# Antibody replacements at the surface of TusB

The target is the sulfurtransferase complex subunit TusB from Alteromonas.

Target sequence: MLILITHPHLSSADKSLLSATIKQSTFVAVVCIGDGVYAPMLNHALFEALLTSTTGNIELCALKDDMATRGANSVQGIKPISNQDFAVLSSAHQQWVTL

Starting antibody Fv, numbered sequentially along each chain: VH: EVKLDETGGGLVQPGRPMKLSCVASGFNFDAYNMNWVRQSPEKGLEWVAQIANFYFDYETYYSDSVKGRFTISRDDSKSSVYLQMNNLRAEDMGIYYCTSVSYRDFYWGQGTLVTVSA VL: DVVMTQTPLSLPVSLGDQASISCRSSQSQPSYFGGPNFHWYLQKPGQSPKLLIYKASNRASGVPDRFSGSGSGTDFTLKISRVEAEDLGVYFCSQWYNHRQTFGGGTKLEIK

Predicted starting complex, target first:
Amino acid sequence: MLILITHPHLSSADKSLLSATIKQSTFVAVVCIGDGVYAPMLNHALFEALLTSTTGNIELCALKDDMATRGANSVQGIKPISNQDFAVLSSAHQQWVTL
Amino acid sequence: EVKLDETGGGLVQPGRPMKLSCVASGFNFDAYNMNWVRQSPEKGLEWVAQIANFYFDYETYYSDSVKGRFTISRDDSKSSVYLQMNNLRAEDMGIYYCTSVSYRDFYWGQGTLVTVSA
Amino acid sequence: DVVMTQTPLSLPVSLGDQASISCRSSQSQPSYFGGPNFHWYLQKPGQSPKLLIYKASNRASGVPDRFSGSGSGTDFTLKISRVEAEDLGVYFCSQWYNHRQTFGGGTKLEIK
Repeated sequence: MLILITHPHLSSADKSLLSATIKQSTFVAVVCIGDGVYAPMLNHALFEALLTSTTGNIELCALKDDMATRGANSVQGIKPISNQDFAVLSSAHQQWVTL
Repeated sequence: EVKLDETGGGLVQPGRPMKLSCVASGFNFDAYNMNWVRQSPEKGLEWVAQIANFYFDYETYYSDSVKGRFTISRDDSKSSVYLQMNNLRAEDMGIYYCTSVSYRDFYWGQGTLVTVSA
Repeated sequence: DVVMTQTPLSLPVSLGDQASISCRSSQSQPSYFGGPNFHWYLQKPGQSPKLLIYKASNRASGVPDRFSGSGSGTDFTLKISRVEAEDLGVYFCSQWYNHRQTFGGGTKLEIK
């Protein structure tokens, strides 16, 4: 399952959908794109909880070009990836959720 | 400085219940999933149960060997995780470890011994 | 059900030898960028297991560089370039899949 985070702030409904999707999936890649590259810094407690789950079934990524153009800081445990890496990842998944 | 301290083990007769406790310190317990893992000479290391953190609604997962008999729970205000074991069998005997998992840090307690004997 | 098979079950060595331990999983580990959800532990007598290698190839804090891990998919290997007395004990592979953890049966590294 692929989850795209496109907004810097996650609503209560967004967090519930994220939790439900992870619970129902055997593997999840979470990718922060666009303004979503700010989300790890702005939702620290949630992303700490996601990082503790990465040994379960979750990988956390952010587009490095989107980070660079916005001056967004890297966050430990969230891997900066290229646009080419994202294209490979998205082609491997038939379904995704956008937040 | 991370500590996981298991208690509650001991001798129990088959068919009887026992409750294990684990008190955690030195990390942000609320954000972590918590596990019980057991070890016996016969079966080696076996994962028993997991309870997810608050953000994942404390969802629980069990190995097939204990499902329906064991219940994992947590109390975030006490940084504690519990394992209620009902209808204990000889094959449940072993050392029970409380574990906590993060991106790169894997914490294990010292274990508490559960002996199941007629 | 995931089954993990470690070989050998017992690995007698002389100090200073190279050692190699294999682990095969019945379930392929998906990995995009973070490495597979596959780990190695060492358990010394009277102690709880301790993490050696996480995500197939990353040494845990304080683990000497004579330990290395490799592999992907279903096949993983732990190598010790020069065995020391403190390396003796039982080595376990482990993985997480679908919210569940599985362990290999263990490999006892011992002196000839």

All structures here are generated by a model and all binding effects are predicted from them, so nothing is measured.

## Heavy CDR-H2 and light CDR-L1

The first mutant of the starting design is heavy F56→N. The phenylalanine rests against target S19, I22 and L50. How does this replacement alter predicted recognition of the target?

Result: Predicted recognition worsens greatly, and the starting design remains the running best. The mutant cannot be placed with confidence, so its contacts are unknown. A polar amide is probably a poor cover for the hydrophobic target residues I22 and L50.

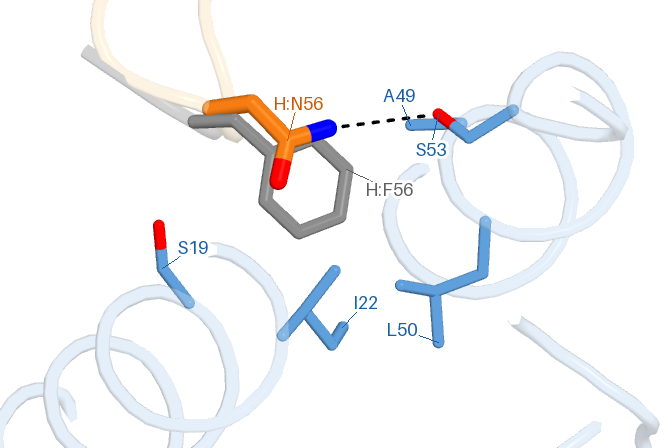
Heavy F56→N, with the old side chain in gray, the new one in orange, and target S19, I22, A49, L50 and S53 in blue. Each close-up shows one of several predicted models, with close polar atoms joined by dashes; a bond that most other predictions lack is treated as absent in the text.

Heavy Y55 lies against target A45, L46 and A49, and its backbone hydrogen-bonds to target S19. Is heavy Y55→H good or bad news for predicted binding?

Result: Neither; the prediction is about the same, and the running best keeps tyrosine. Histidine lacks the bond to S19 but covers the same nonpolar residues, which suggests that a smaller ring can do this job.

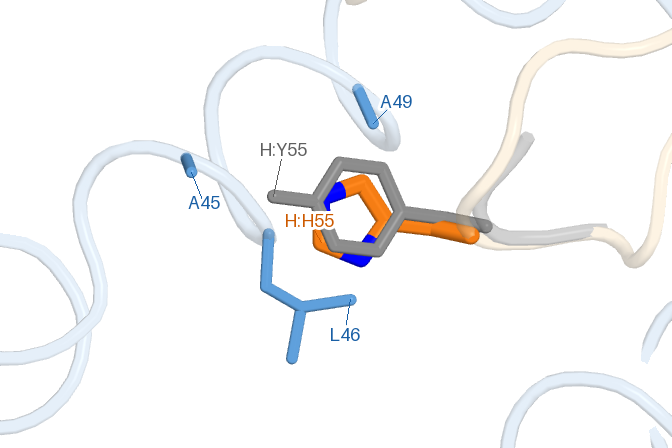
Heavy Y55→H beside target A45, L46 and A49.

Light Y32 touches target F27, L89 and H93, hydrogen-bonding to H93 and, through its backbone, to target E59. Is the light Y32→L mutant expected to hold the target more tightly?

Result: Seemingly not; its modelled grip stays similar, and the replacement is set aside. Leucine touches only target E59. Adjustments elsewhere, including a hydrogen bond from heavy N53 to the backbone of target A49, may offset the loss of the ring.

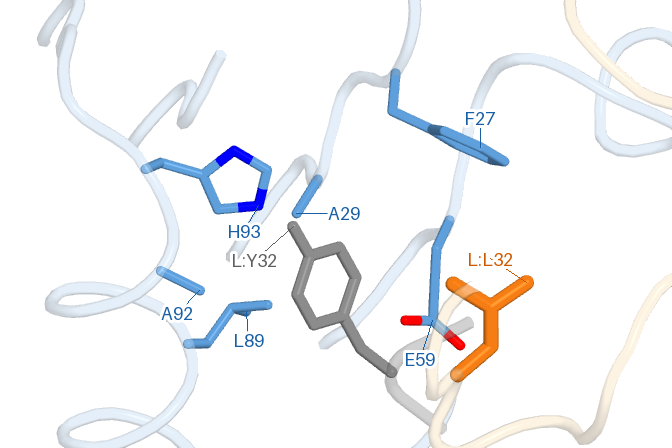
Light Y32→L near target F27, E59, L89 and H93.

Heavy E59 lies against target K23 and forms a salt bridge with it. Does heavy E59→R weaken or strengthen predicted binding?

Result: It weakens predicted binding, so glutamate stays. No reliable pose emerges, but charge reversal is a likely cause, since arginine would face a lysine that is also positive.

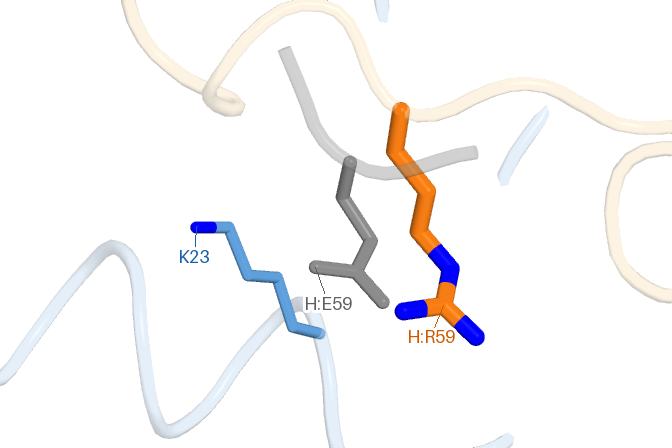
Heavy E59→R with target K23.

## Around target T55 and T26

Heavy V101 sits against target T55. Does computed affinity rise after heavy V101→N?

Result: No, computed affinity stays roughly flat, and valine is retained. Asparagine only grazes target T52, while heavy A31 gains contact with target A49. The valine contact seems to contribute little.

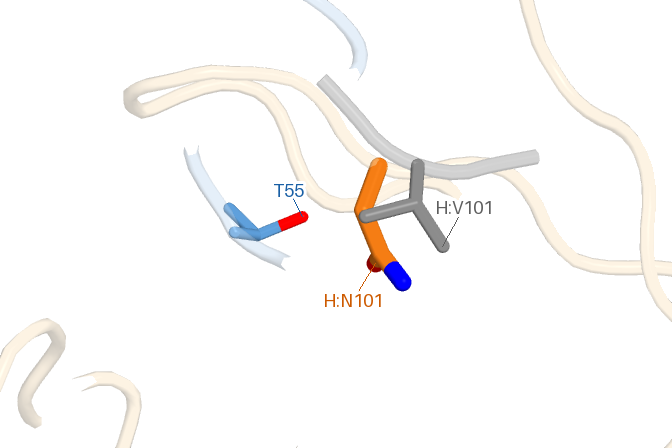
Heavy V101→N with target T55.

Light Y97 only brushes target T26. How does light Y97→V alter the way the modelled antibody recognises TusB?

Result: Predicted recognition is essentially unchanged, as is the running best. Valine finds no lasting partner, and the tyrosine probably has little contact to lose.

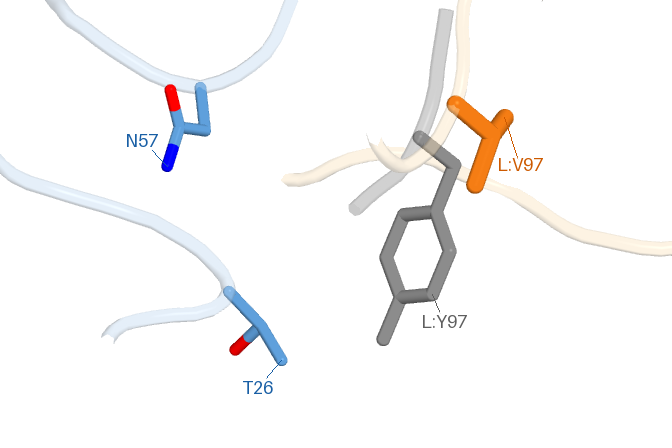
Light Y97→V near target T26 and N57.

Light N37 touches target T55 and hydrogen-bonds to the backbone of target T55 and G56. Is light N37→D good or bad news for predicted binding?

Result: Neither good nor bad in the prediction, so asparagine stays. Aspartate, whose charged side chain cannot donate hydrogen bonds, simply rests against G56. Those bonds appear dispensable in this design.

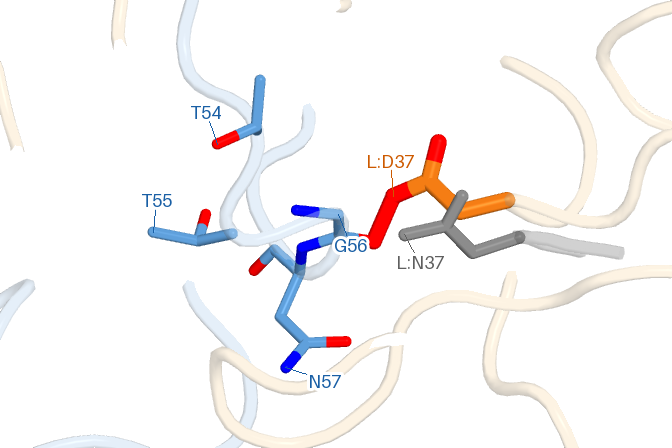
Light N37→D beside target T54, T55, G56 and N57.

## Around target S53 and the E59 strand

The next mutant combines heavy N53→L with light F33→H. Heavy N53 skims target A49, T52 and S53. Light F33 contacts target C61, K79, I81, D85 and L89, and its backbone bonds to target E59. Is this mutant expected to hold on more tightly?

Result: Seemingly not; its predicted grip loosens, and both replacements are dropped. The pose is too uncertain to read. Histidine may be too polar for target I81 and L89, but the effects of the two replacements cannot be separated.

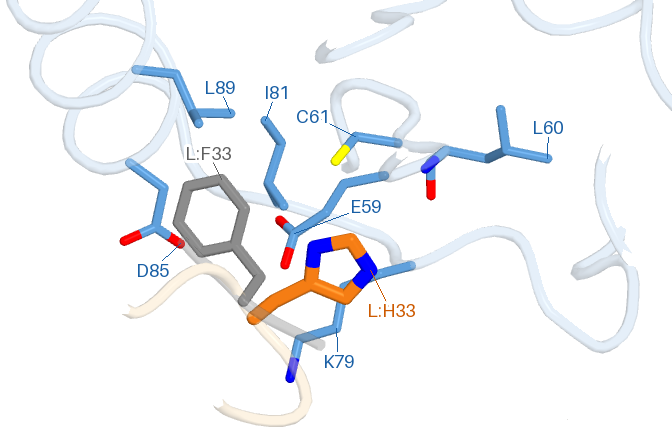
Light F33→H among target E59, C61, K79, I81, D85 and L89.

Heavy N33 hydrogen-bonds to target S53, and the backbone of light G34 bonds to target E59. Do heavy N33→F and light G34→Q together weaken or strengthen predicted binding?

Result: They strengthen predicted binding greatly, and this mutant becomes the running best. Heavy F33 lies against target S53. Light Q34 keeps the backbone bond, rests on target E59 and hydrogen-bonds to the backbone of target L60 and G77. Elsewhere, heavy R104 bonds to target Q76 and the light P30 backbone to target N57. A broad ring and an amide reaching where glycine cannot may both help, though neither is tested alone.

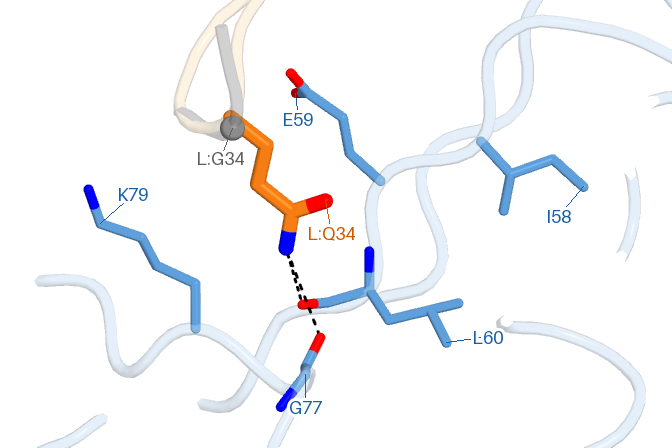
Light G34→Q with target I58, E59, L60, G77 and K79.

## Along the target helix from E48 to T52

Heavy S102 sits against target T52. How does heavy S102→V alter predicted recognition?

Result: Predicted recognition worsens, and serine stays. Valine makes no stable contact, and heavy N28 and A31 lose hydrogen bonds to target E48 and T52, although heavy Y32 gains one to E48. The branched side chain may shift how the neighbouring loops sit on the helix.

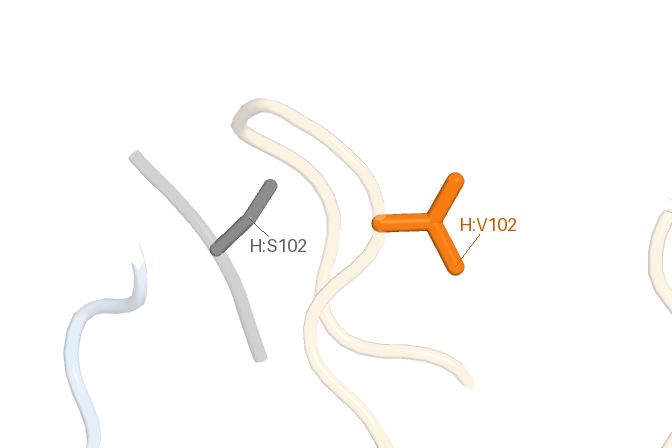
Heavy S102→V, with the old binder laid onto the new pose and no target residue close enough to draw.

In the running best, heavy N53 just reaches target A49 and T52. Is heavy N53→K good or bad news for predicted binding?

Result: It is very bad news in the prediction, and the replacement is discarded. Lysine leans on A49, while heavy F56 loses contact with target K23 and S53, and heavy R104 loses its bond to target Q76. A long, charged side chain may unsettle this loop. The earlier leucine mutant also fares worse, though it carries a second replacement.

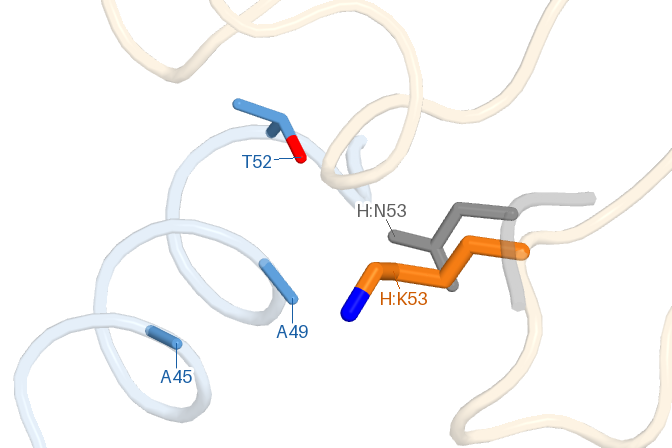
Heavy N53→K near target A45, A49 and T52.

Another mutant pairs heavy N28→G with light Y32→H. Heavy N28 touches and hydrogen-bonds to target E48. Light Y32 now covers target F27, L89 and A92, with its backbone bonded to target E59. Is a tighter hold expected?

Result: Seemingly not; the modelled grip loosens, and neither replacement is kept. Glycine lets go of E48. Histidine retains F27 and L89 and adds a bond to E59, but leaves A92, while light F33 loses target I81. Either replacement, or both, could be responsible.

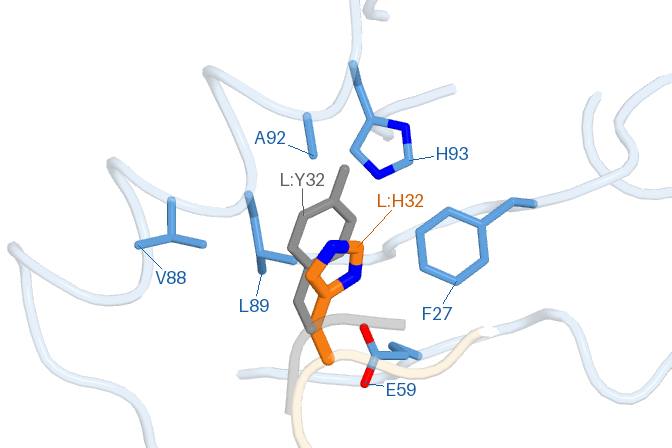
Light Y32→H among target F27, E59, V88, L89 and A92.

## Around target K23 and the T54 loop

Heavy F56 now contacts target S19, I22, K23, L50 and S53. Does heavy F56→L weaken or strengthen predicted binding?

Result: It strengthens predicted binding and joins the running best. Leucine itself touches only S19 and K23, but heavy F33 and Y103 gain contact with target T52, and light H99 pairs backbones with target T54. Some heavy N28 and A31 contacts disappear. Unlike asparagine, leucine keeps this position hydrophobic, and being smaller than phenylalanine may let other loops settle closer.

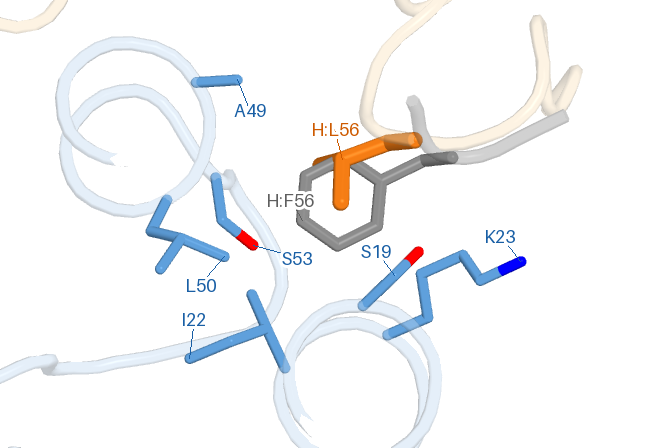
Heavy F56→L with target S19, I22, K23, L50 and S53.

Light W96 rests against target T54. Does computed affinity rise after light W96→Q?

Result: No, computed affinity falls sharply, so tryptophan stays. Glutamine touches target T55 instead. Heavy Q50 loses its bond to target T54, and heavy E59 its salt bridge to target K23. The large indole ring plausibly braces the region where both chains meet the target.

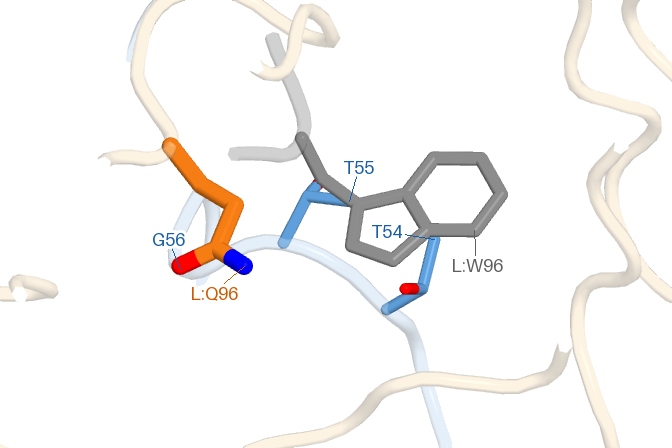
Light W96→Q beside target T54, T55 and G56.

Light H99 touches target K23 and T55, hydrogen-bonds to T55 and the K23 backbone, and pairs backbones with target T54. How does light H99→L alter predicted recognition?

Result: Predicted recognition worsens, and the running best stands. Leucine still touches T55 but makes none of those hydrogen bonds, which suggests that this site needs a polar side chain.

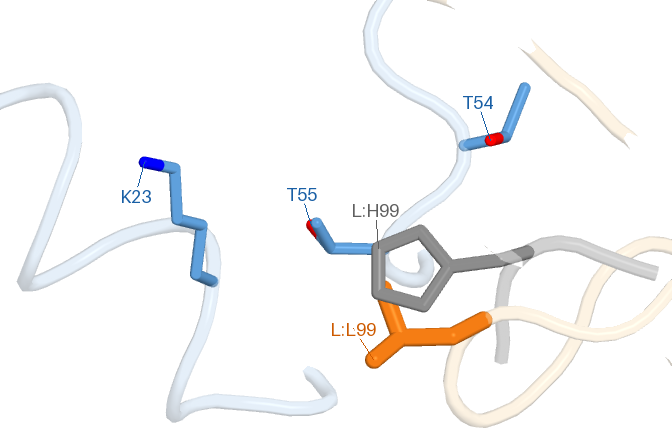
Light H99→L with target K23, T54 and T55.

## The light chain along target T54 to E59

Light G35 has only a glancing contact with target N57. Is light G35→R good or bad news for predicted binding?

Result: Neither; the prediction hardly moves, and glycine stays. Arginine forms a salt bridge with target E59 and bonds to the backbone of target G77. However, heavy D57 loses its salt bridge to target K23, and heavy Y103 its contact with G77, so gains and losses may cancel.

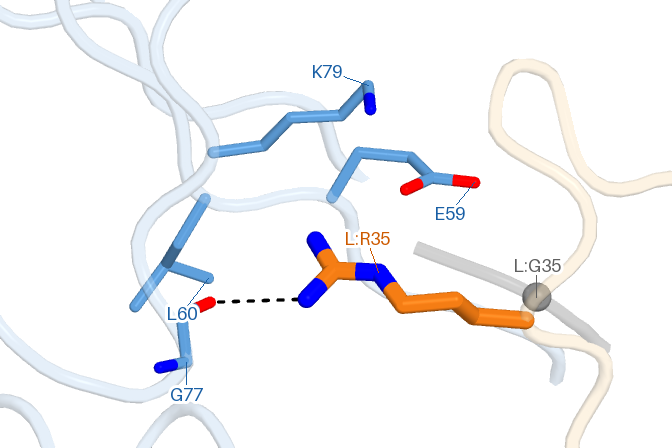
Light G35→R near target E59, L60, G77 and K79.

Light H99 still holds its hydrogen bonds to target K23, T54 and T55. Is the light H99→N mutant expected to grip more tightly?

Result: Seemingly yes; predicted binding improves, and this mutant becomes the running best. Asparagine gives up K23 but keeps the backbone pairing with T54, and bonds to both threonine side chains and the T55 backbone. Heavy R104 also bonds to target Q76. A compact amide can both donate and accept hydrogen bonds, which leucine's side chain cannot, and it seems to fit this loop better than histidine.

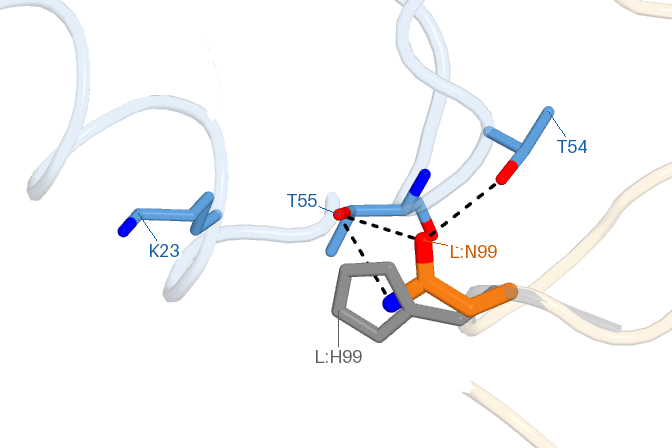
Light H99→N with target K23, T54 and T55.

Light S31 lightly brushes target N57 and E59. Does light S31→L weaken or strengthen predicted binding?

Result: It weakens predicted binding, so serine stays. Leucine finds no steady partner, and the light N37 backbone loses its bond to target N57. The contacts explain little more, although the added bulk may disturb the shape of CDR-L1.

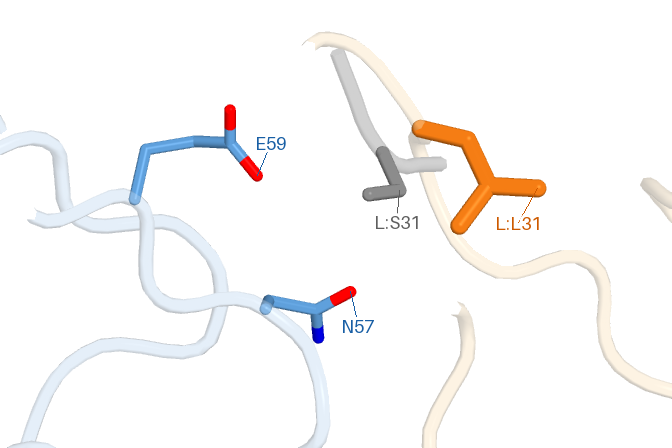
Light S31→L near target N57 and E59.

## The whole interface

The overall best design carries heavy N33→F and F56→L with light G34→Q and H99→N. It is predicted to bind far better than the start, and its interface is modelled with confidence.

Final sequence: VH: EVKLDETGGGLVQPGRPMKLSCVASGFNFDAYFMNWVRQSPEKGLEWVAQIANFYLDYETYYSDSVKGRFTISRDDSKSSVYLQMNNLRAEDMGIYYCTSVSYRDFYWGQGTLVTVSA VL: DVVMTQTPLSLPVSLGDQASISCRSSQSQPSYFQGPNFHWYLQKPGQSPKLLIYKASNRASGVPDRFSGSGSGTDFTLKISRVEAEDLGVYFCSQWYNNRQTFGGGTKLEIK

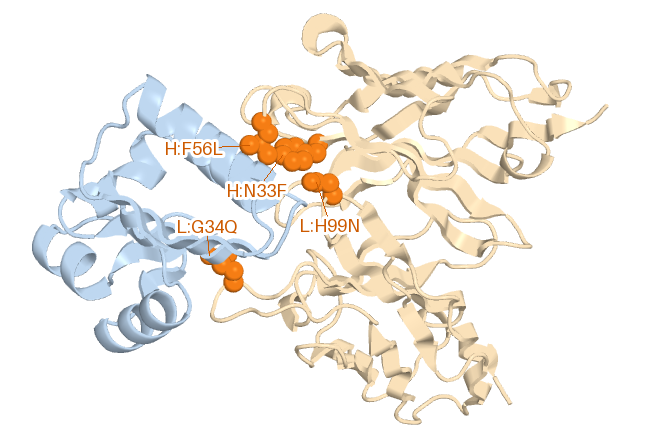
The whole final complex, with the target in pale blue, the binder in pale orange and the side chains that differ from the start as orange spheres.

Against TusB, the predictions favor amides where the target offers backbone groups and hydroxyls. Asparagine at light 99 suits target T54 and T55. Glutamine at light 34 reaches the backbone of target L60 and G77, although its benefit is seen only together with phenylalanine at heavy 33, which covers target A49, T52 and S53.

They also favor a hydrophobic residue at heavy 56, with leucine the best of those tried, tryptophan at light 96 against target T54, and a negative charge at heavy 59 facing target K23. Light F33 covers target I81 and L89 and is probably worth keeping, though it is never replaced alone. Heavy 55 and 101 and light 32, 35, 37 and 97 each tolerate an alternative without predicted gain.

The predictions argue against a small polar residue at heavy 56, a positive charge at heavy 53 or 59, glutamine in place of the ring at light 96, and a nonpolar side chain at light 99. They also disfavor larger hydrophobic residues in place of heavy S102 or light S31, where even a modest contact with the target does not mean the position is free to change.